Scientist: This site mixes hydrophobic side chains on helices and strands with a stretch rich in acids, so a binder has to cover nonpolar surface without burying unpaired charges. The target is the cell division protein SepF from Fusobacteriaceae, possibly just one domain of it, and the binder is a nanobody.

The target sequence is: MNFDIVFLKPEKFEECMSIVEHIKKERIVHINLSKLDAKNSQRVLDFVSGAVYIQEAQIIQPGEQVFCSVPKGKSYFMDGKEKALKGDTELIDLRYDEEEEIKPKFG

The starting nanobody is: EVQLVESGGGLVQPGRSLTLSCAASGSTVRGQLMGWYRQAPGKQRELVAAITPRKIKYADSVKGRFTISRDNAKNSIYLQMNSLRPEDTALYYCARIHRRLLVVLYWGQGTQVTVSS

Folding the sequences together gives this model.
Amino acid sequence: MNFDIVFLKPEKFEECMSIVEHIKKERIVHINLSKLDAKNSQRVLDFVSGAVYIQEAQIIQPGEQVFCSVPKGKSYFMDGKEKALKGDTELIDLRYDEEEEIKPKFG
Amino acid sequence: EVQLVESGGGLVQPGRSLTLSCAASGSTVRGQLMGWYRQAPGKQRELVAAITPRKIKYADSVKGRFTISRDNAKNSIYLQMNSLRPEDTALYYCARIHRRLLVVLYWGQGTQVTVSS
Repeated sequence: MNFDIVFLKPEKFEECMSIVEHIKKERIVHINLSKLDAKNSQRVLDFVSGAVYIQEAQIIQPGEQVFCSVPKGKSYFMDGKEKALKGDTELIDLRYDEEEEIKPKFG
Repeated sequence: EVQLVESGGGLVQPGRSLTLSCAASGSTVRGQLMGWYRQAPGKQRELVAAITPRKIKYADSVKGRFTISRDNAKNSIYLQMNSLRPEDTALYYCARIHRRLLVVLYWGQGTQVTVSS
């Protein structure tokens, strides 16, 4: 069966492979992280970010703890009454900052 | 659990200054992409300033008036707001932003800044 849109609600980090497979297939992927704690939510988004980068997809946030990967070239509309929920293009220059070089000072 | 707690908001006259603080708990601010957003009544939440270890970005509307900073020892970020204008009136939110995706991972509850005569 061929789907254009997938709605996923992972309960553990290991489900991130399924998320990425859908992104690879250029589907619209709606990801609800509400069943994950903060640590695993971060880990899932870290893993997903690689697929988003390679596929040149757009990532948006339609709601709290909810993220959506939109394939390259597809358009979407988001109601202006919500907070800004797409990846902030004004921040692109900050994406790959050099790591802060800090060495401990001992006494 | 990551929590961001803003403080320092208030009512001030135009031309005055305020400093907003955001204390993080549950993870470090060190090395992270952190930011300040604001939302005026009836408007979308918008970026004000963002900071990484080596780079800072300001919205055009606040350049030269606002300064974002980070204090890793206090696990906090700050927003120094000078020359405040009525149009700066908004609820100000601290945010931790996912580095690669540039979406906000965690929001604070917000602190109100009101600039009026």

Colleague: All structures and binding effects here are computed, and none has been tested by experiment. Residues are numbered sequentially along each chain, not by an antibody scheme. The starting nanobody has no reliably predicted placement on SepF, so its contacts are unknown.

Scientist: What does R30I do in the nanobody's CDR1?

Colleague: It is predicted to be neutral. A long, positive side chain becomes a branched hydrophobic one, but the placement remains uncertain. The starting sequence stays the best design so far, and each mutant is made from whichever design holds that place.

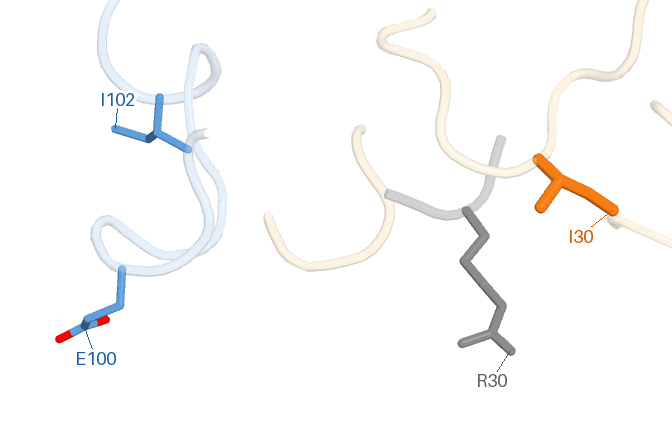
Binder mutation R30I with target E100 and I102; in close-ups the old side chain is gray, the new one orange and target residues blue. Each close-up shows one of several predicted models, with close polar atoms joined by dashes; the text counts only contacts that most of the models share.

Scientist: What about H98Y together with L101N, both in CDR3?

Colleague: That mutant ranks lower and is dropped. It enlarges an aromatic side chain and replaces a hydrophobic leucine with a polar amide. With no dependable contacts and two simultaneous changes, the loss cannot be assigned to either.

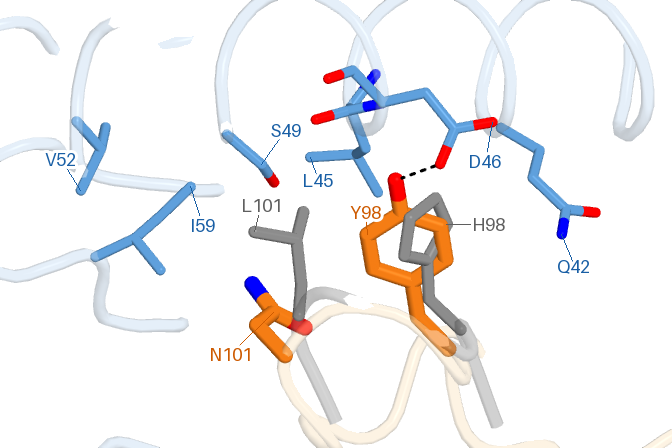
Binder mutations H98Y and L101N with target Q42, L45, D46, S49, V52 and I59.

Scientist: How does K55N in CDR2 fare?

Colleague: It ranks about level with the start, so K55 stays. Asparagine is shorter and uncharged but still polar, and the change leaves the binding geometry unresolved.

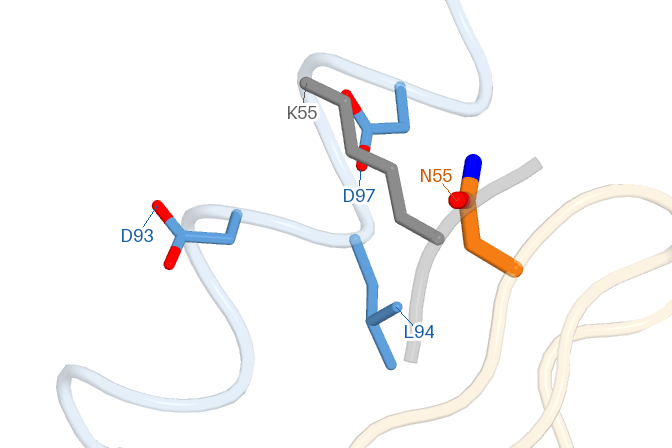
Binder mutation K55N with target D93, L94 and D97.

Scientist: And P53K, in the same loop?

Colleague: The calculation is indifferent to it, and proline is retained. Lysine frees the backbone from the proline ring and adds a positive charge, yet no definite fit to this acidic target emerges.

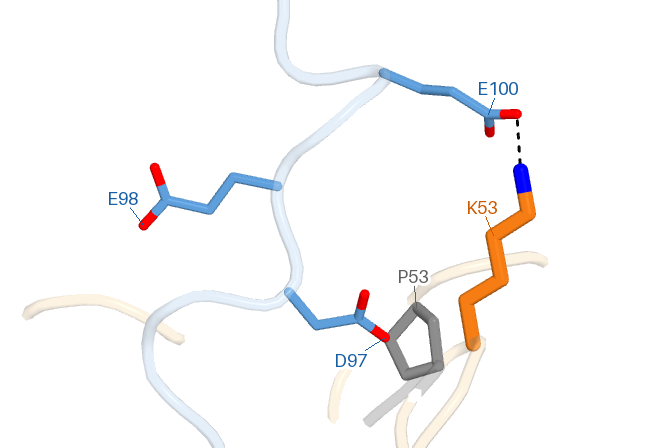
Binder mutation P53K with target D97, E98 and E100.

Scientist: What happens with H98W alone in CDR3?

Colleague: It is expected to bind about as well as the start and is not kept. Tryptophan offers a larger ring system and still has a hydrogen bond donor, but I cannot say what either side chain touches.

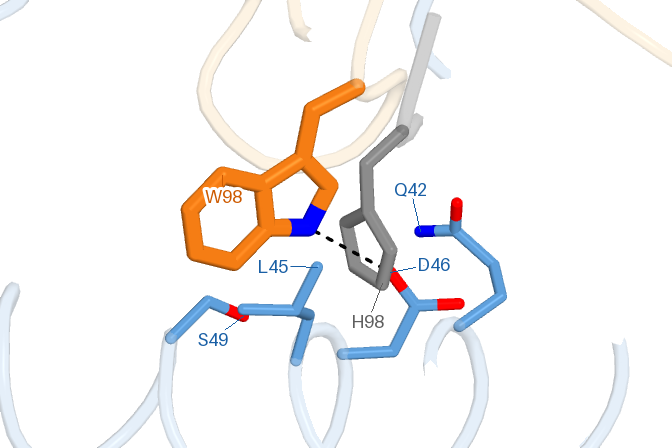
Binder mutation H98W with target Q42, L45, D46 and S49.

Scientist: What does A50R do, at the beginning of CDR2?

Colleague: It is predicted to be deleterious, so alanine stays. A methyl group gives way to a long, charged side chain. Neither model is certain enough for contacts to explain the loss.

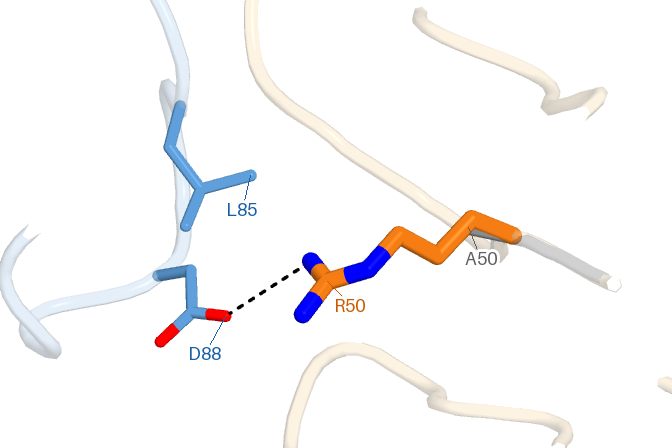
Binder mutation A50R with target L85 and D88, the old binder laid onto the new pose.

Scientist: Suppose CDR3 takes L101V and V103L together.

Colleague: The pair comes out neutral and is set aside. One side chain shrinks by a carbon and the other grows by one, preserving the loop's hydrophobic character. Where the loop sits is still unclear.

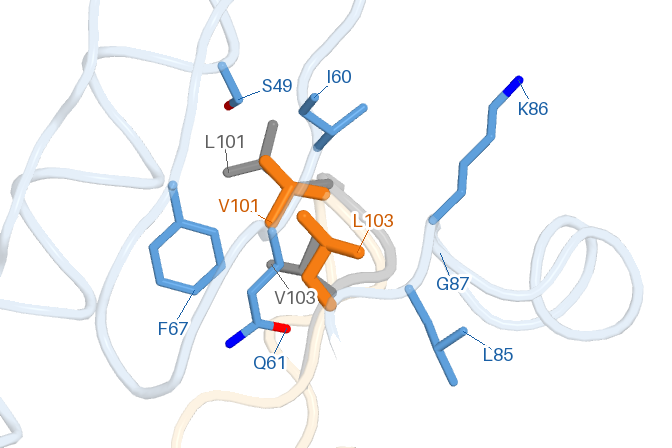
Binder mutations L101V and V103L with target S49, I60, Q61, F67, L85, K86 and G87.

Scientist: What about R30S in CDR1?

Colleague: The ranking hardly moves, and R30 remains. Small, polar serine removes both the reach and the charge of arginine without settling the nanobody on the target.

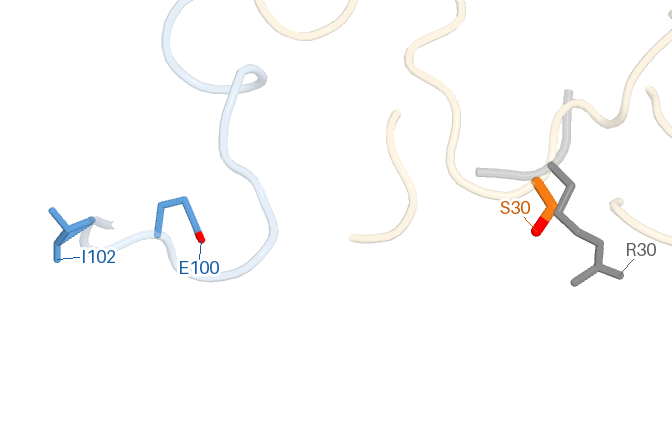
Binder mutation R30S with target E100 and I102.

Scientist: How do R100Q and L101K do together in CDR3?

Colleague: This mutant is expected to be a weaker binder and is discarded. The positive charge moves along by one position, at the cost of a leucine. Both pairs that make binder position 101 polar rank lower, while the pair that keeps it hydrophobic does not. That hints at a preference, although no single mutation or trustworthy contact confirms it.

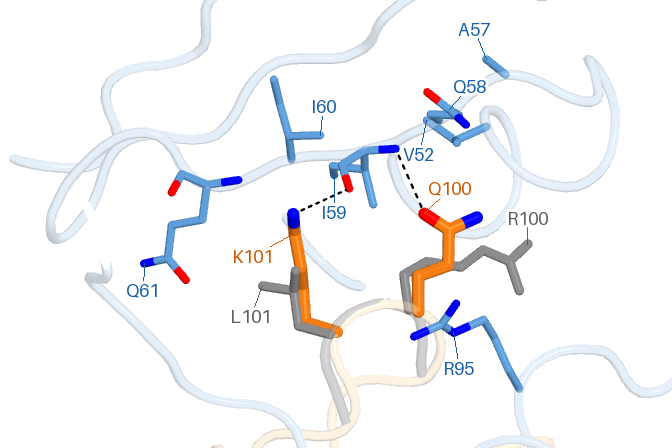
Binder mutations R100Q and L101K with target V52, A57, Q58, I59, I60, Q61 and R95, the old binder laid onto the new pose.

Scientist: And A50M in CDR2?

Colleague: It is predicted to be neutral, so it is not adopted. The placement stays doubtful. Since a long methionine is tolerated, arginine's penalty here may come from its charge or its broad tip more than from length.

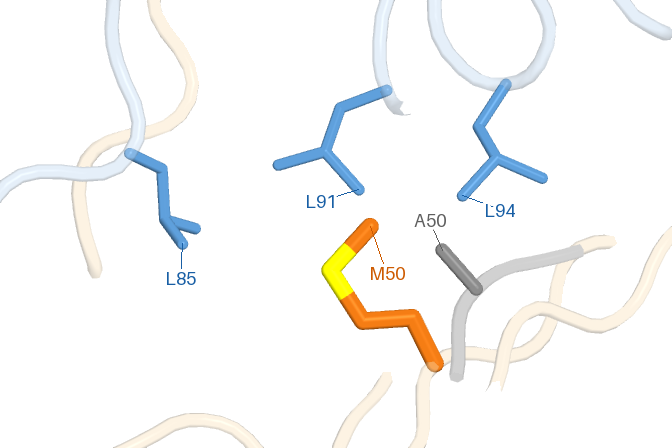
Binder mutation A50M with target L85, L91 and L94.

Scientist: What does K57Y do, at the other end of CDR2?

Colleague: It ranks alongside the start, and lysine stays. A flexible, charged side chain becomes an aromatic ring with a hydroxyl, with no credible interface for either version.

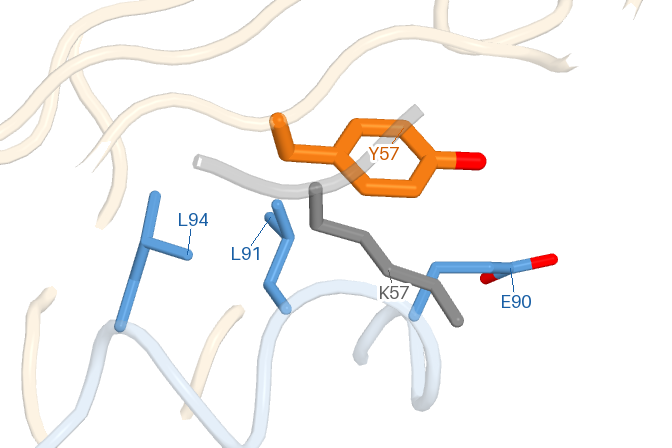
Binder mutation K57Y with target E90, L91 and L94.

Scientist: What about reversing a CDR1 charge with R30E?

Colleague: That is neither favored nor disfavored, so R30 is retained, and the complex remains ill defined. Hydrophobic, small polar and acidic replacements all rank like arginine, suggesting that this position matters little in the starting background.

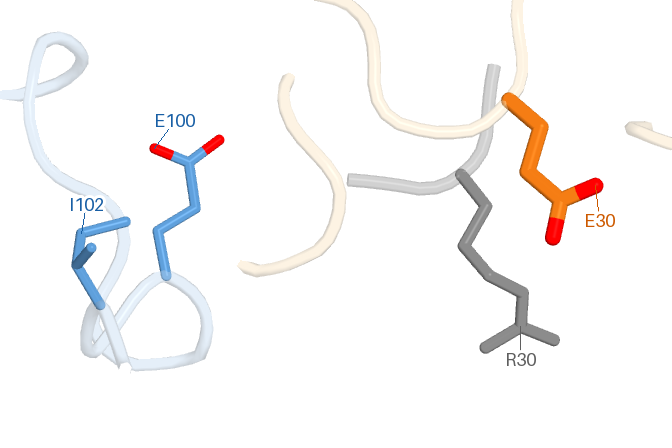
Binder mutation R30E with target E100 and I102.

Scientist: And K57F in CDR2?

Colleague: No real change in binding is predicted, and the mutation is left out. The ring fares the same with or without tyrosine's hydroxyl, and there are no firm contacts to interpret.

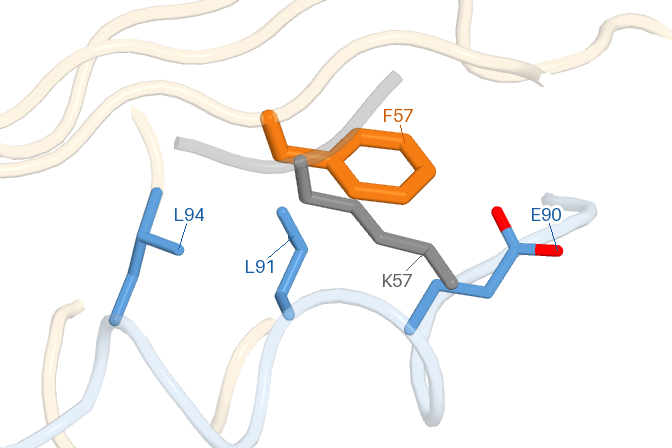
Binder mutation K57F with target E90, L91 and L94.

Scientist: What does L105M do in CDR3?

Colleague: It is predicted to be beneficial, and this mutant becomes the best design so far. The nanobody now has a well-defined placement, with its M105 lying against S41, Q42 and L45 on a target helix. Methionine is hydrophobic like leucine, but unbranched and more flexible, so it may follow the helix surface more easily. That is an inference, because there are no reliable leucine contacts for comparison.

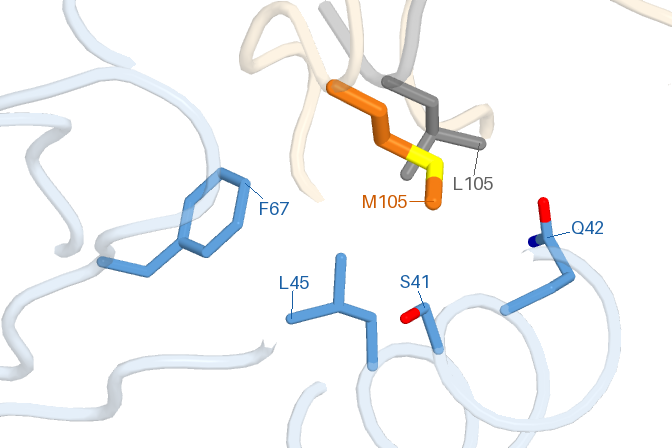
Binder mutation L105M with target S41, Q42, L45 and F67.

Scientist: With M105 carried forward, how does R99H in CDR3 fare?

Colleague: It ranks about the same, so R99 stays. The arginine rests against target R95 and forms a salt bridge with target D97. Histidine instead hydrogen bonds to target Q42, D46 and E98, and its backbone bonds to that of target Y96.

Elsewhere, binder Y106 gains contact with target A38, while binder Q44, R54 and K55 lose their packing against target K83, E98 and D97, respectively. The gains and losses plausibly cancel. New hydrogen bonds need not give a net benefit, since polar groups must give up water to form them.

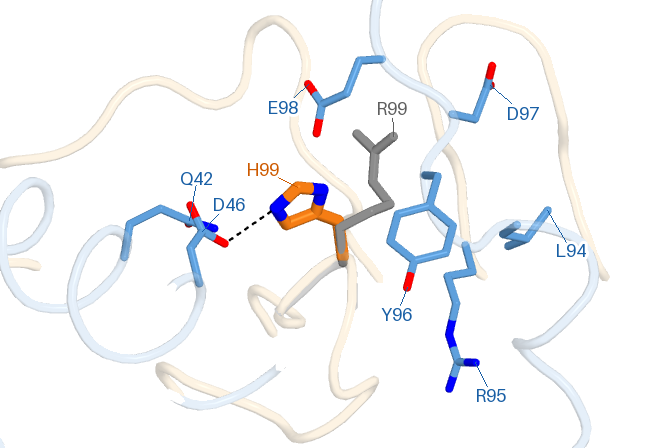
Binder mutation R99H with target Q42, D46, L94, R95, Y96, D97 and E98.

Scientist: What about Q32R in CDR1 combined with R100L in CDR3?

Colleague: The calculation favors this mutant, making it the best design so far. Binder position 32 only grazes target Q42, whether it is glutamine or arginine. Binder position 100 keeps its backbone hydrogen bond to target R95, but where arginine lies against target Y96, leucine sits against target S49 and R95.

Binder R45, in the framework, also gains contact with target K83. Meanwhile, binder R54 and K55 lose packing against target E98 and D97, and binder R99 loses its salt bridge to target D97. Leucine may suit the hydrocarbon stem of target R95 while removing a like charge from its neighborhood. Still, neither mutation appears alone, so the credit belongs to the pair.

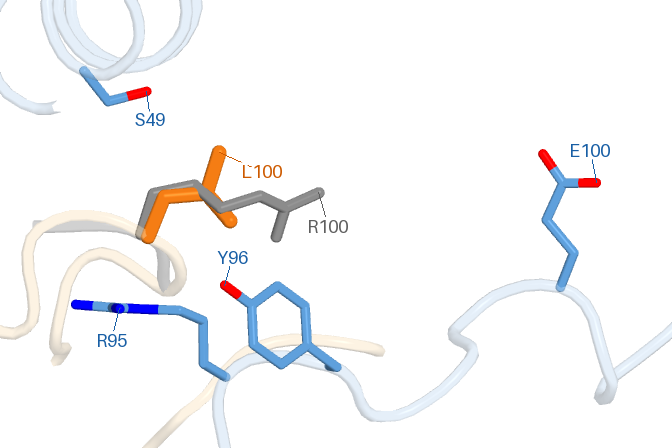
Binder mutation R100L with target S49, R95, Y96 and E100.

Scientist: Keeping both of those, what does L33K do in CDR1?

Colleague: It is predicted to be strongly deleterious and is rejected. Binder L33 makes a hydrophobic contact with target L94, and with lysine the whole nanobody loses its dependable placement. A likely reason is the cost of putting a charged group against a leucine, though the mutant offers no contacts to check this against.

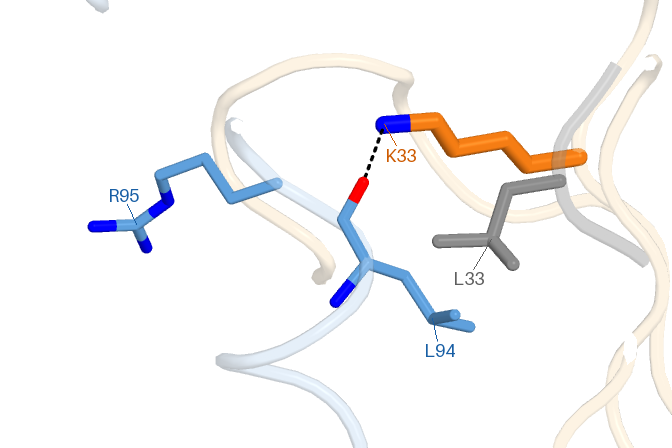
Binder mutation L33K with target L94 and R95.

Scientist: How about V104Y in CDR3?

Colleague: It ranks higher and becomes the best design so far. Valine's contact is a backbone hydrogen bond to target Q61. Tyrosine preserves that bond and also reaches target A84. Elsewhere, binder K57 gains a salt bridge with target D93, and binder Y106 settles against target A38 and Q65. The larger ring seems to cover surface that valine cannot, although the other new contacts may share in the gain.

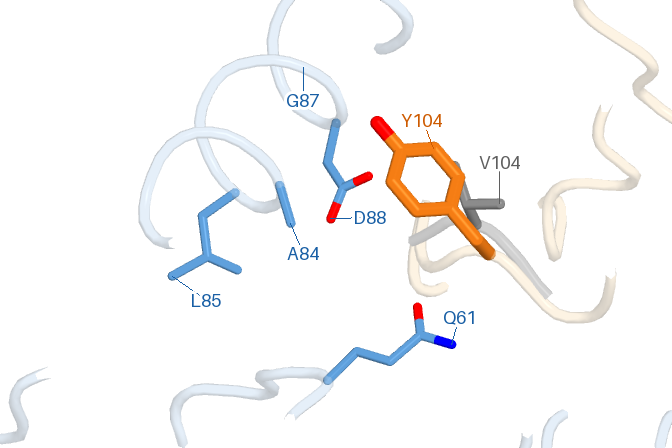
Binder mutation V104Y with target Q61, A84, L85, G87 and D88.

Scientist: With Y104 in place, what does L33W do in CDR1?

Colleague: The mutant is expected to be a much weaker binder, so leucine stays. Tryptophan keeps the contact with target L94 and extends to target R95 and E98. Binder V2 also meets target A38, and binder K55 gains a salt bridge with target D97.

However, the binder's framework L47 loses contact with target L91, and target D97 loses its hydrogen bonds with binder T52 and the backbone of binder R54. The bulky ring may push neighboring parts of the interface out of position. A side chain can touch more of the target while the overall fit deteriorates.

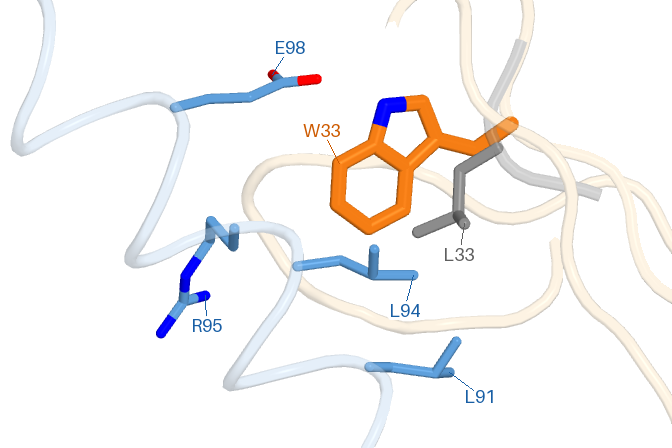
Binder mutation L33W with target L91, L94, R95 and E98.

Scientist: Which design is best overall?

Colleague: The one carrying Q32R, R100L, V104Y and L105M. It ranks far above the start, and its interface is predicted with confidence.

Its sequence is: EVQLVESGGGLVQPGRSLTLSCAASGSTVRGRLMGWYRQAPGKQRELVAAITPRKIKYADSVKGRFTISRDNAKNSIYLQMNSLRPEDTALYYCARIHRLLLVYMYWGQGTQVTVSS

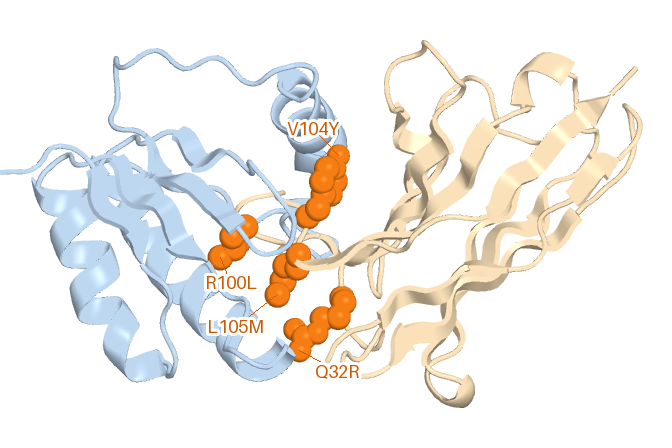
The whole final complex, with the target pale blue, the binder pale orange and the side chains that differ from the start as orange spheres.

Scientist: So what does this target want from a binder?

Colleague: The predictions favor a largely hydrophobic CDR3 spread across the target's helices and strands. They prefer flexible methionine at binder position 105, against target S41, Q42 and L45, and tyrosine at 104, reaching target A84 while its backbone bonds to target Q61. Leucine at 100, beside target S49, is favored in combination with binder R32.

Unchanged residues complete that surface. Binder L101 meets target L45, S49, V52 and I59, and binder V103 covers target I59 and F67. Binder I97 and L102 join framework L47 around target L91, while binder Y106 lies against target A38 and Q65.

Polar partners accompany this packing in the model. Binder R96 and H98 hydrogen bond to target Q42, and H98 also bonds to target D46. CDR2 serves the acidic stretch, with its T52 and the backbone of its R54 bonding to target D97, and its K57 pairing with target D93. The neutral results at binder positions 55, 57 and 98 come from designs without a settled placement, so they do not show that those residues are dispensable here.

The predictions argue against arginine at binder position 50 and, more tentatively, polar residues at 101. Most clearly, they favor keeping a medium-sized hydrophobic leucine at binder position 33 against target L94, and avoiding both the charge of lysine and the bulk of tryptophan there.